Client: The target is VapC, a bacterial ribonuclease. Its site combines hydrophobic and charged helical surfaces with neighbouring loops, and the binder is an 89-residue minibinder.

Target sequence: MSLFVDTSVWSLFLRRDQPADLPEIVALRRALESGERIVMTGLVLQELLQGFSGPKAREQIIDRFAAFPLLAANREDYIAAAALRNDCRKHGVQSGTIDALIAQLCVHHDLTLLTTDGDFSHIAKWCALRLWRQ

Starting binder: SFEEKLAALQAEKEASKAIVKKAFAEAQRKQEEKNANGEVDEDEDDPDISDEILDALILAAKLLNIIQAKLDKILAEEGLVSKYHRLNQ

Computed backbone of the complex, before any changes:
């Protein structure tokens, strides 16, 4: 199984008060322990770095997250993400620009999204997004 | 042979899984002890991040990269392309 792990999960995983029993945290730990493929996009890395205040902490994240492939959107991904966001809005689902792009990248690359953000369950009604579930 | 190389890599992968599992279990134990005792690292510049979890993650990431690089080499020698290799770089 190949996982796309977003900022909501990574930020909780790295915290001193990690909610270790939360299913999404257990899933990430199991994936890391099993050597499963873990991917993110550059926007997820950017959001993660913006969430930590110390330059030492940010440098450690930069150095260590180099091991995870950064998925880049191509032109078709941006176009499809825009269409997805428009479809969501037409049906009353408010999706952010970043969330729509994440959903599109997961669909394009056949990835399972691991997130604690409930908005993706609504987005998945309008695309073939596969969400990790316990 | 190709098959022997893959079998050896699979054995190495299983050993790496055991190392990573132990590392996260130890990191969790150490961080929970620090939390219970009210301990913080003096050289920590972000009080929300766990150095214990980050160290275990670093180990896991390094071992994953070693295994992936060996797999890529084996597949390249046989004219194959690892699907783990190039999502976007």
């Amino acid at each position: 199984m190949s996982l796309f792990v977003d900022t909501s999960v990574w930020s909780l995983f790295l915290r001193r008060d990690q909610p270790a029993d939360l299913p999404e945290i257990v899933a990430l730990r199991r994936a890391l322990e099993s050597g499963e493929r873990i991917v993110m996009t550059g926007l997820v890395l950017q959001e993660l770095l913006q969430g930590f205040s110390g330059p030492k902490a940010r440098e450690q994240i930069i150095d260590r997250f180099a091991a995870f492939p950064l998925l880049a959107a191509n032109r078709e991904d941006y176009i499809a993400a825009a269409a997805l966001r428009n479809d969501c809005r037409k049906h009353g689902v408010q999706s952010g620009t970043i969330d729509a792009l994440i959903a599109q990248l997961c669909v394009h690359h056949d990835l399972t999204l691991l997130t604690t953000d409930g908005d993706f369950s609504h987005i998945a009604k309008w695309c073939a997004l596969r969400l990790w579930r316990q | 042979s190709f098959e022997e190389k893959l079998a050896a890599l699979q054995a190495e992968k299983e050993a790496s899984k055991a190392i990573v599992k132990k590392a996260f279990a130890e990191a969790q134990r150490k961080q929970e002890e620090k939390n219970a005792n009210g301990e913080v690292d003096e050289d920590e510049d972000d009080p929300d991040i766990s150095d214990e979890i980050l160290d275990a993650l670093i180990l896991a990431a390094k071992l994953l990269n070693i295994i992936q690089a060996k797999l890529d080499k084996i597949l390249a020698e046989e004219g194959l392309v690892s699907k783990y290799h190039r999502l976007n770089q």

Consultant: Every structure and outcome here is computed, and none is confirmed by experiment. Each trial mutates the template, meaning the best binder so far, and is compared with it.

Client: Binder L57, in helix 2, sits against target W10, L32, F65 and F68. Would L57F strengthen binding?

Consultant: No, predicted binding stays about the same, so the template stands. Phenylalanine keeps those neighbours and adds target R64, suggesting that this hydrophobic patch accepts extra bulk without rewarding it.

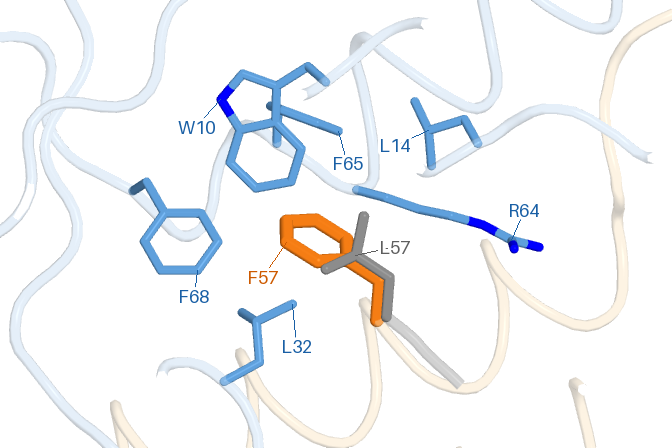
L57F beside target W10, L32, F65 and F68, with the old side chain gray, the new one orange and target residues blue. In every panel, a dashed line is a polar contact in that particular model; only those that persist from model to model count as bonds in the text.

Client: Binder I49 touches target F52, A57 and I61, while binder S50 meets target L14 and R16, and binder I53 meets target F13 and L14. How does I49L with S50D and I53M rank against the template?

Consultant: The template is predicted to bind more strongly. Aspartate preserves serine's contacts, but leucine loses target I61 and methionine loses target L14. Poorer hydrophobic packing may be responsible, though no mutation is isolated.

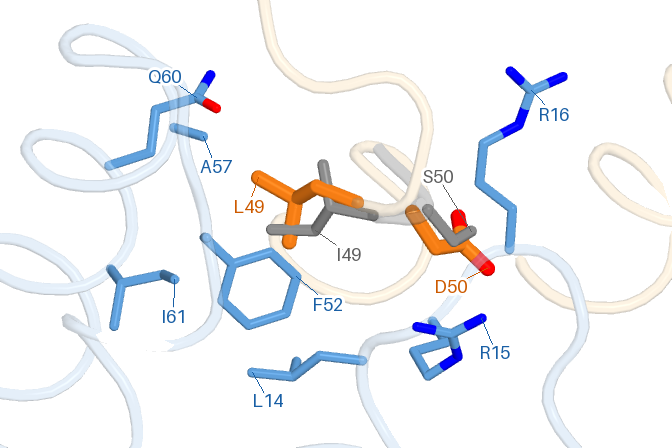
I49L and S50D near target L14, R16, F52 and I61.

Client: Binder D46 touches target F52 and hydrogen-bonds to S53, and binder L54 meets target Q60. Do D46N and L54Y leave affinity intact?

Consultant: No, predicted affinity drops. Asparagine touches only target A57, while tyrosine lies against target L14, I61 and R64. The binder loop's lost hydrogen bonds or the ring's bulk could explain it.

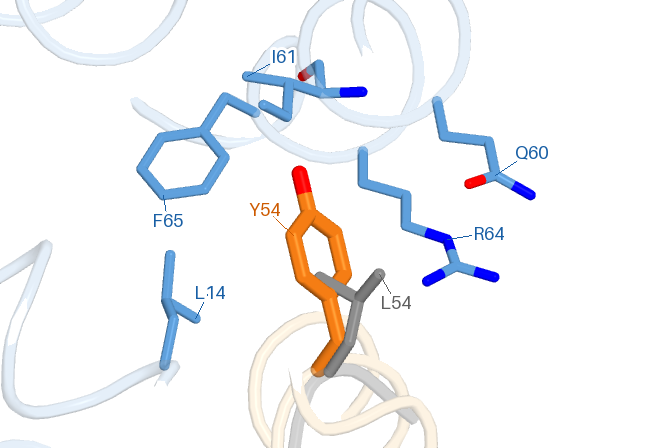
L54Y among target L14, Q60, I61 and R64.

Client: Binder E39, in the loop, has no stable contact with the target. What does E39W do to affinity?

Consultant: Nothing discernible in the prediction. Tryptophan finds no lasting partner either, probably because it lies away from the interface.

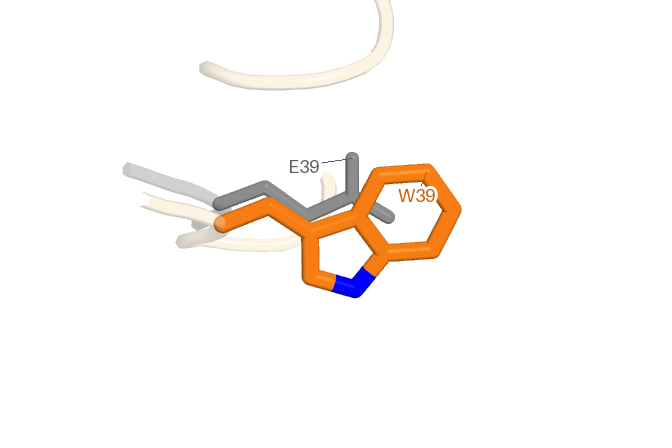
E39W, with no target residue close enough to draw.

Client: Binder K17, in helix 1, rests against target S34. Is K17N positive, negative or null for affinity?

Consultant: Positive, the prediction says, and it joins the template. Asparagine touches target E33 and S34 and hydrogen-bonds to the latter's backbone. Its short amide seems better placed for that than a long, flexible lysine.

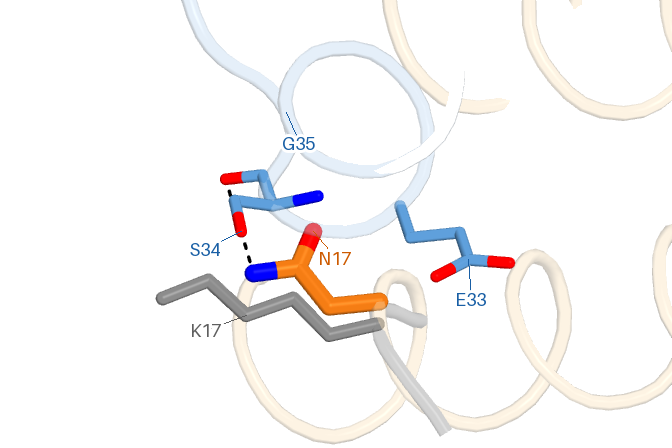
K17N beside target E33, S34 and G35.

Client: Binder Q31 meets target R16, and binder I49 now touches target F52. How would you describe the impact of Q31E with I49D?

Consultant: Strongly negative for predicted binding, and the binder cannot be placed reliably. There are no new contacts to interpret. A charge in the hydrophobic surroundings of binder position 49 is a plausible cause, but Q31E may contribute.

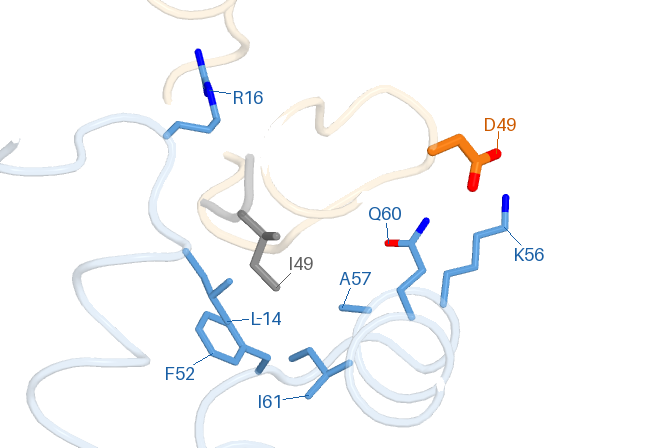
I49D laid onto the template's pose, near target L14, F52, A57 and I61.

Client: Binder I49 still touches target F52, and binder I58 lies against target R64. Would I49L with I58H strengthen binding?

Consultant: Yes, predicted binding gets stronger, and both are carried forward. Leucine contacts target F52, A57 and I61, and its backbone hydrogen-bonds to target R16. Histidine stays against target R64. The loop may sit better, but I49L also appears in a losing combination, so it cannot take sole credit.

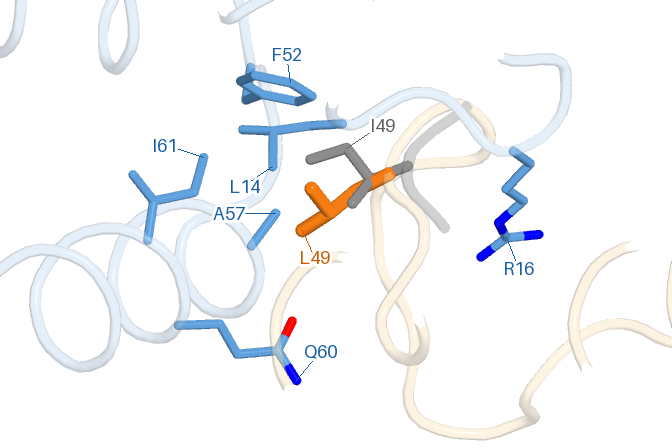
I49L near target R16, F52, A57 and I61.

Client: Binder V20 touches target E33, and binder N35 hydrogen-bonds to target R16's backbone. Binder D46 contacts target R16, F52, S53 and A57. Which binds more strongly, the template or V20N with N35V and D46T?

Consultant: The template, by prediction. Asparagine only grazes target L32 and E33, while valine and threonine hold no steady contacts. Nearby hydrogen bonds to target K56 and A57 also vanish, suggesting that the binder loop loosens.

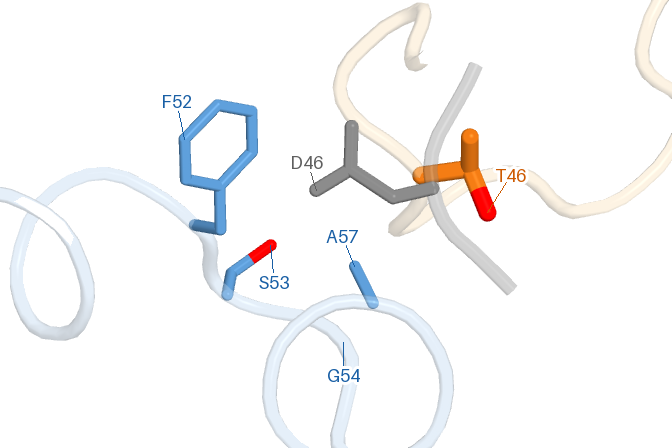
D46T beside target F52, S53, G54 and A57.

Client: Binder D51 brushes target Q60, binder L57 sits against target W10, L32, F65 and F68, and binder L64 meets target G35. Is affinity unchanged by D51Y, L57V and L64Y?

Consultant: No, predicted affinity increases, and all three enter the template. Binder Y51 lies on target A57 and Q60, the valine meets target W10, F13 and F68, and binder Y64 spans target G35, E36 and R37. Broader coverage by the rings may help, but the contributions are not separated.

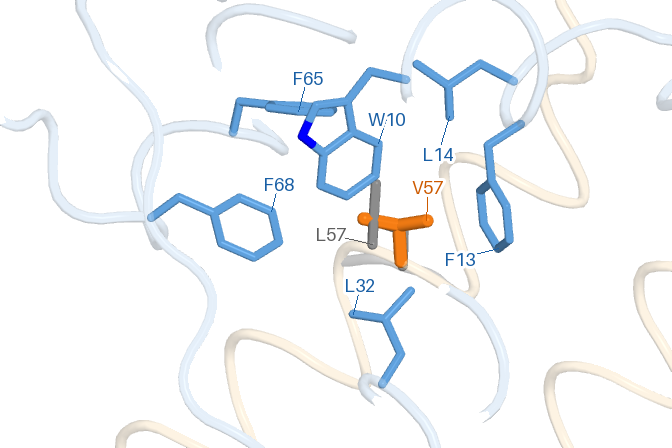
L57V among target W10, F13, L32, F65 and F68.

Client: Binder Q28 skims target Q18, A20 and R29, while binder Y64 covers target G35 to R37. What is the effect of Q28E with Y64K?

Consultant: Computed affinity shows no clear change, so neither is kept. Glutamate forms a salt bridge with target R29, while lysine retains only target G35. A gain and a loss may cancel, or both may matter little.

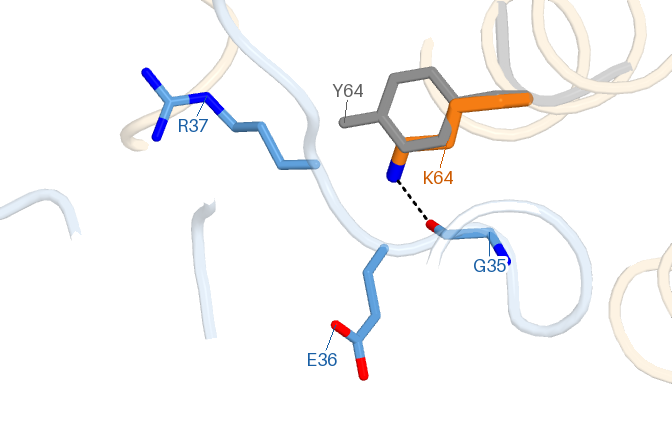
Y64K beside target G35, E36 and R37.

Client: Binder E44, in the loop, forms a salt bridge with target R16. How do you rate E44D?

Consultant: Most likely null for predicted affinity. Aspartate keeps the bridge, so either length of acid seems to serve.

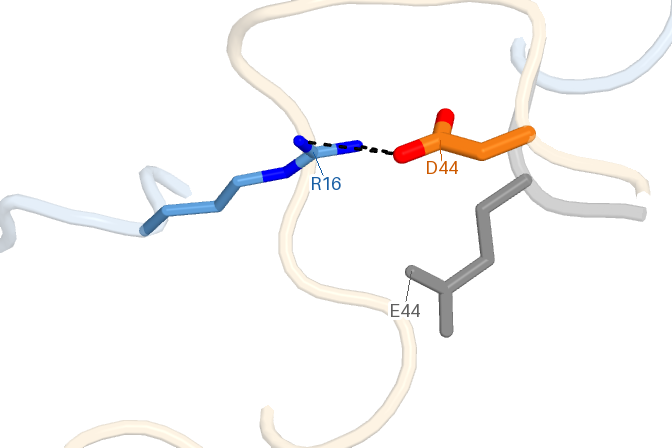
E44D beside target R16.

Client: Binder H58 rests on target R64. What impact does H58Y have on binding?

Consultant: Negligible, as modelled. Tyrosine keeps that contact and reaches target A67, but the extra surface apparently adds little.

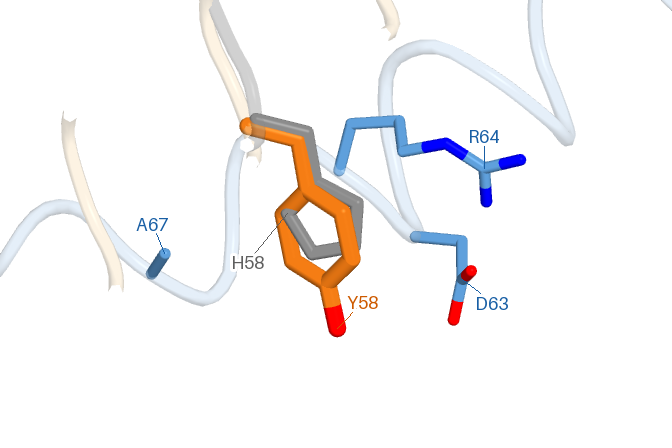
H58Y near target D63, R64 and A67.

Client: In helix 1, binder K21 touches target E33, and binder A25 grazes target R29. Would K21M with A25V bind more tightly?

Consultant: No, expected binding is about the same. Both contacts persist, which suggests that the lysine's charge is dispensable.

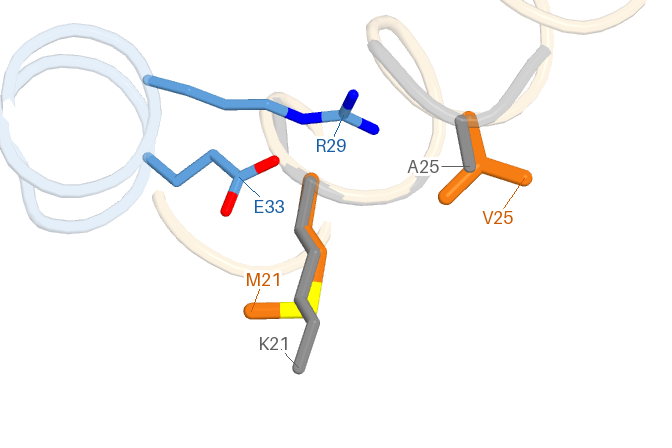
K21M and A25V near target R29 and E33.

Client: Binder N65 hydrogen-bonds to the backbone of target A67. Which binds more strongly, N65L or the template?

Consultant: Neither; their predictions look equivalent. Leucine leans against the same alanine, perhaps making up for the hydrogen bond with nonpolar contact.

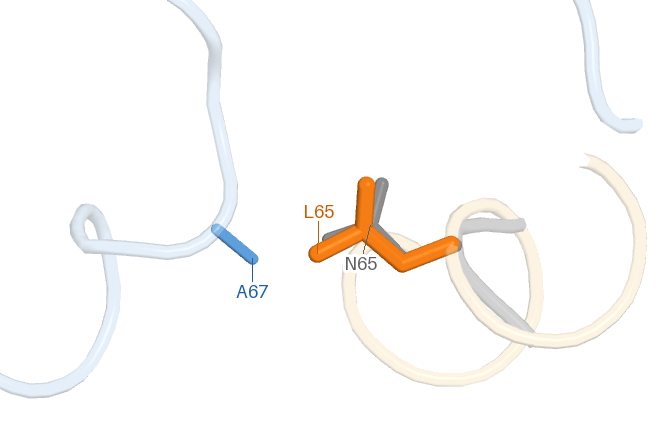
N65L beside target A67.

Client: Binder S16 has no regular partner, and binder N35 bonds to target R16's backbone. Do S16N and N35D preserve affinity?

Consultant: Yes, computed affinity is intact, with no gain to carry forward. The new asparagine stays unengaged, while aspartate trades the backbone bond for a salt bridge with target R16, apparently an even exchange.

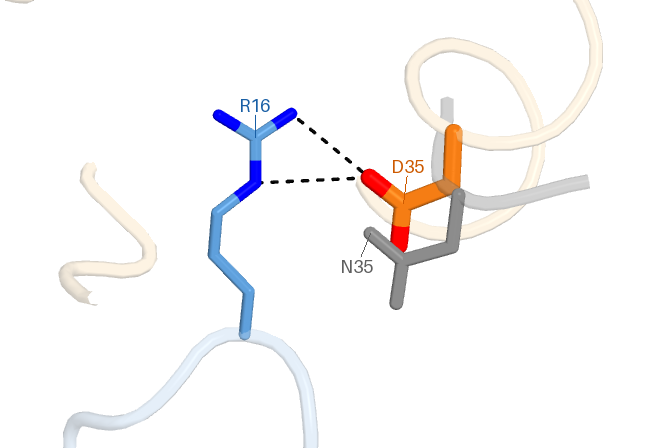
N35D beside target R16.

Client: Starting from that same backbone bond to target R16, how does N35E affect affinity?

Consultant: No discernible effect is predicted. Glutamate also forms a salt bridge with that arginine. The cost of drawing charges out of water may offset their attraction.

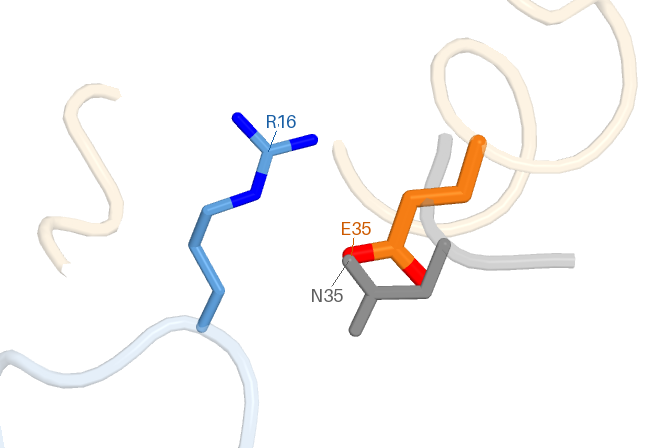
N35E beside target R16.

Client: Binder Y64 lies across target G35, E36 and R37. Is Y64H positive, negative or null?

Consultant: Most likely null for modelled affinity. Histidine touches target R37 and hydrogen-bonds to target G35's backbone, which may compensate for its smaller ring.

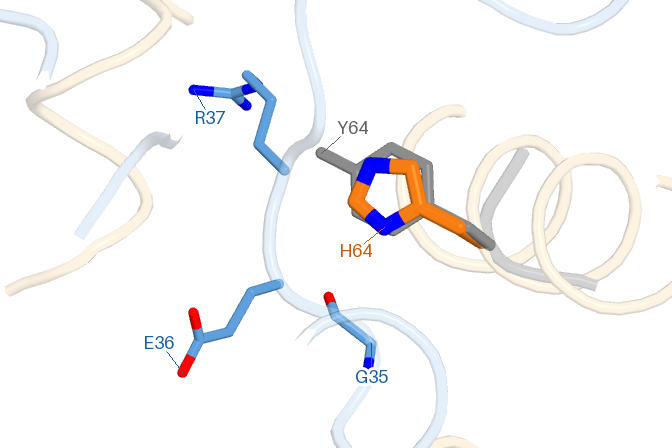
Y64H beside target G35, E36 and R37.

Client: Which design is best overall?

Consultant: The template carrying K17N, I49L, D51Y, L57V, I58H and L64Y. It is predicted to bind far better than the start, with a confidently modelled interface.

Its sequence: SFEEKLAALQAEKEASNAIVKKAFAEAQRKQEEKNANGEVDEDEDDPDLSYEILDAVHLAAKLYNIIQAKLDKILAEEGLVSKYHRLNQ

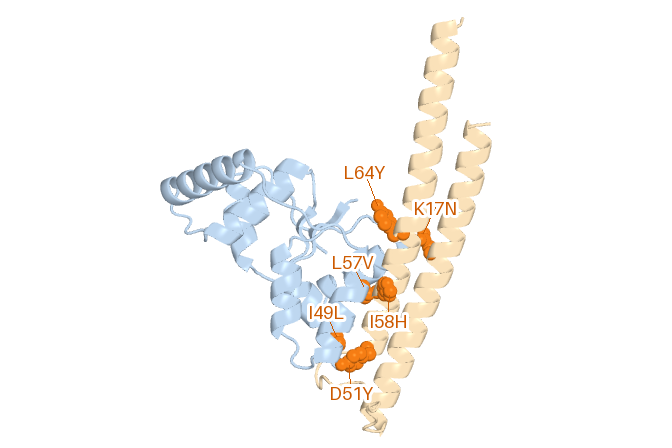
The whole final complex, with the target pale blue, the binder pale orange and side chains that differ from the start as orange spheres.

Client: What does this target want from a binder?

Consultant: The predictions favor a hydrophobic centre, with binder F24, L49, I53, L54 and V57 covering target W10, F13, L14, L32, F52, I61, F65 and F68. Beside it, binder D45 and D46 hydrogen-bond to the target stretch from S53 to A57, while the binder loop's backbone holds target L14 and R16.

At the edges, they favor asparagine at binder position 17, the only gain traced to a single mutation, and rings at binder positions 51, 58 and 64, which are supported only in combinations. New salt bridges from binder positions 28 and 35 bring no evident benefit, nor does phenylalanine at 57 or a larger ring at 58.

They disfavor combinations that replace binder D46, thin the packing around binder positions 49 and 53 or, above all, put a charge at binder position 49.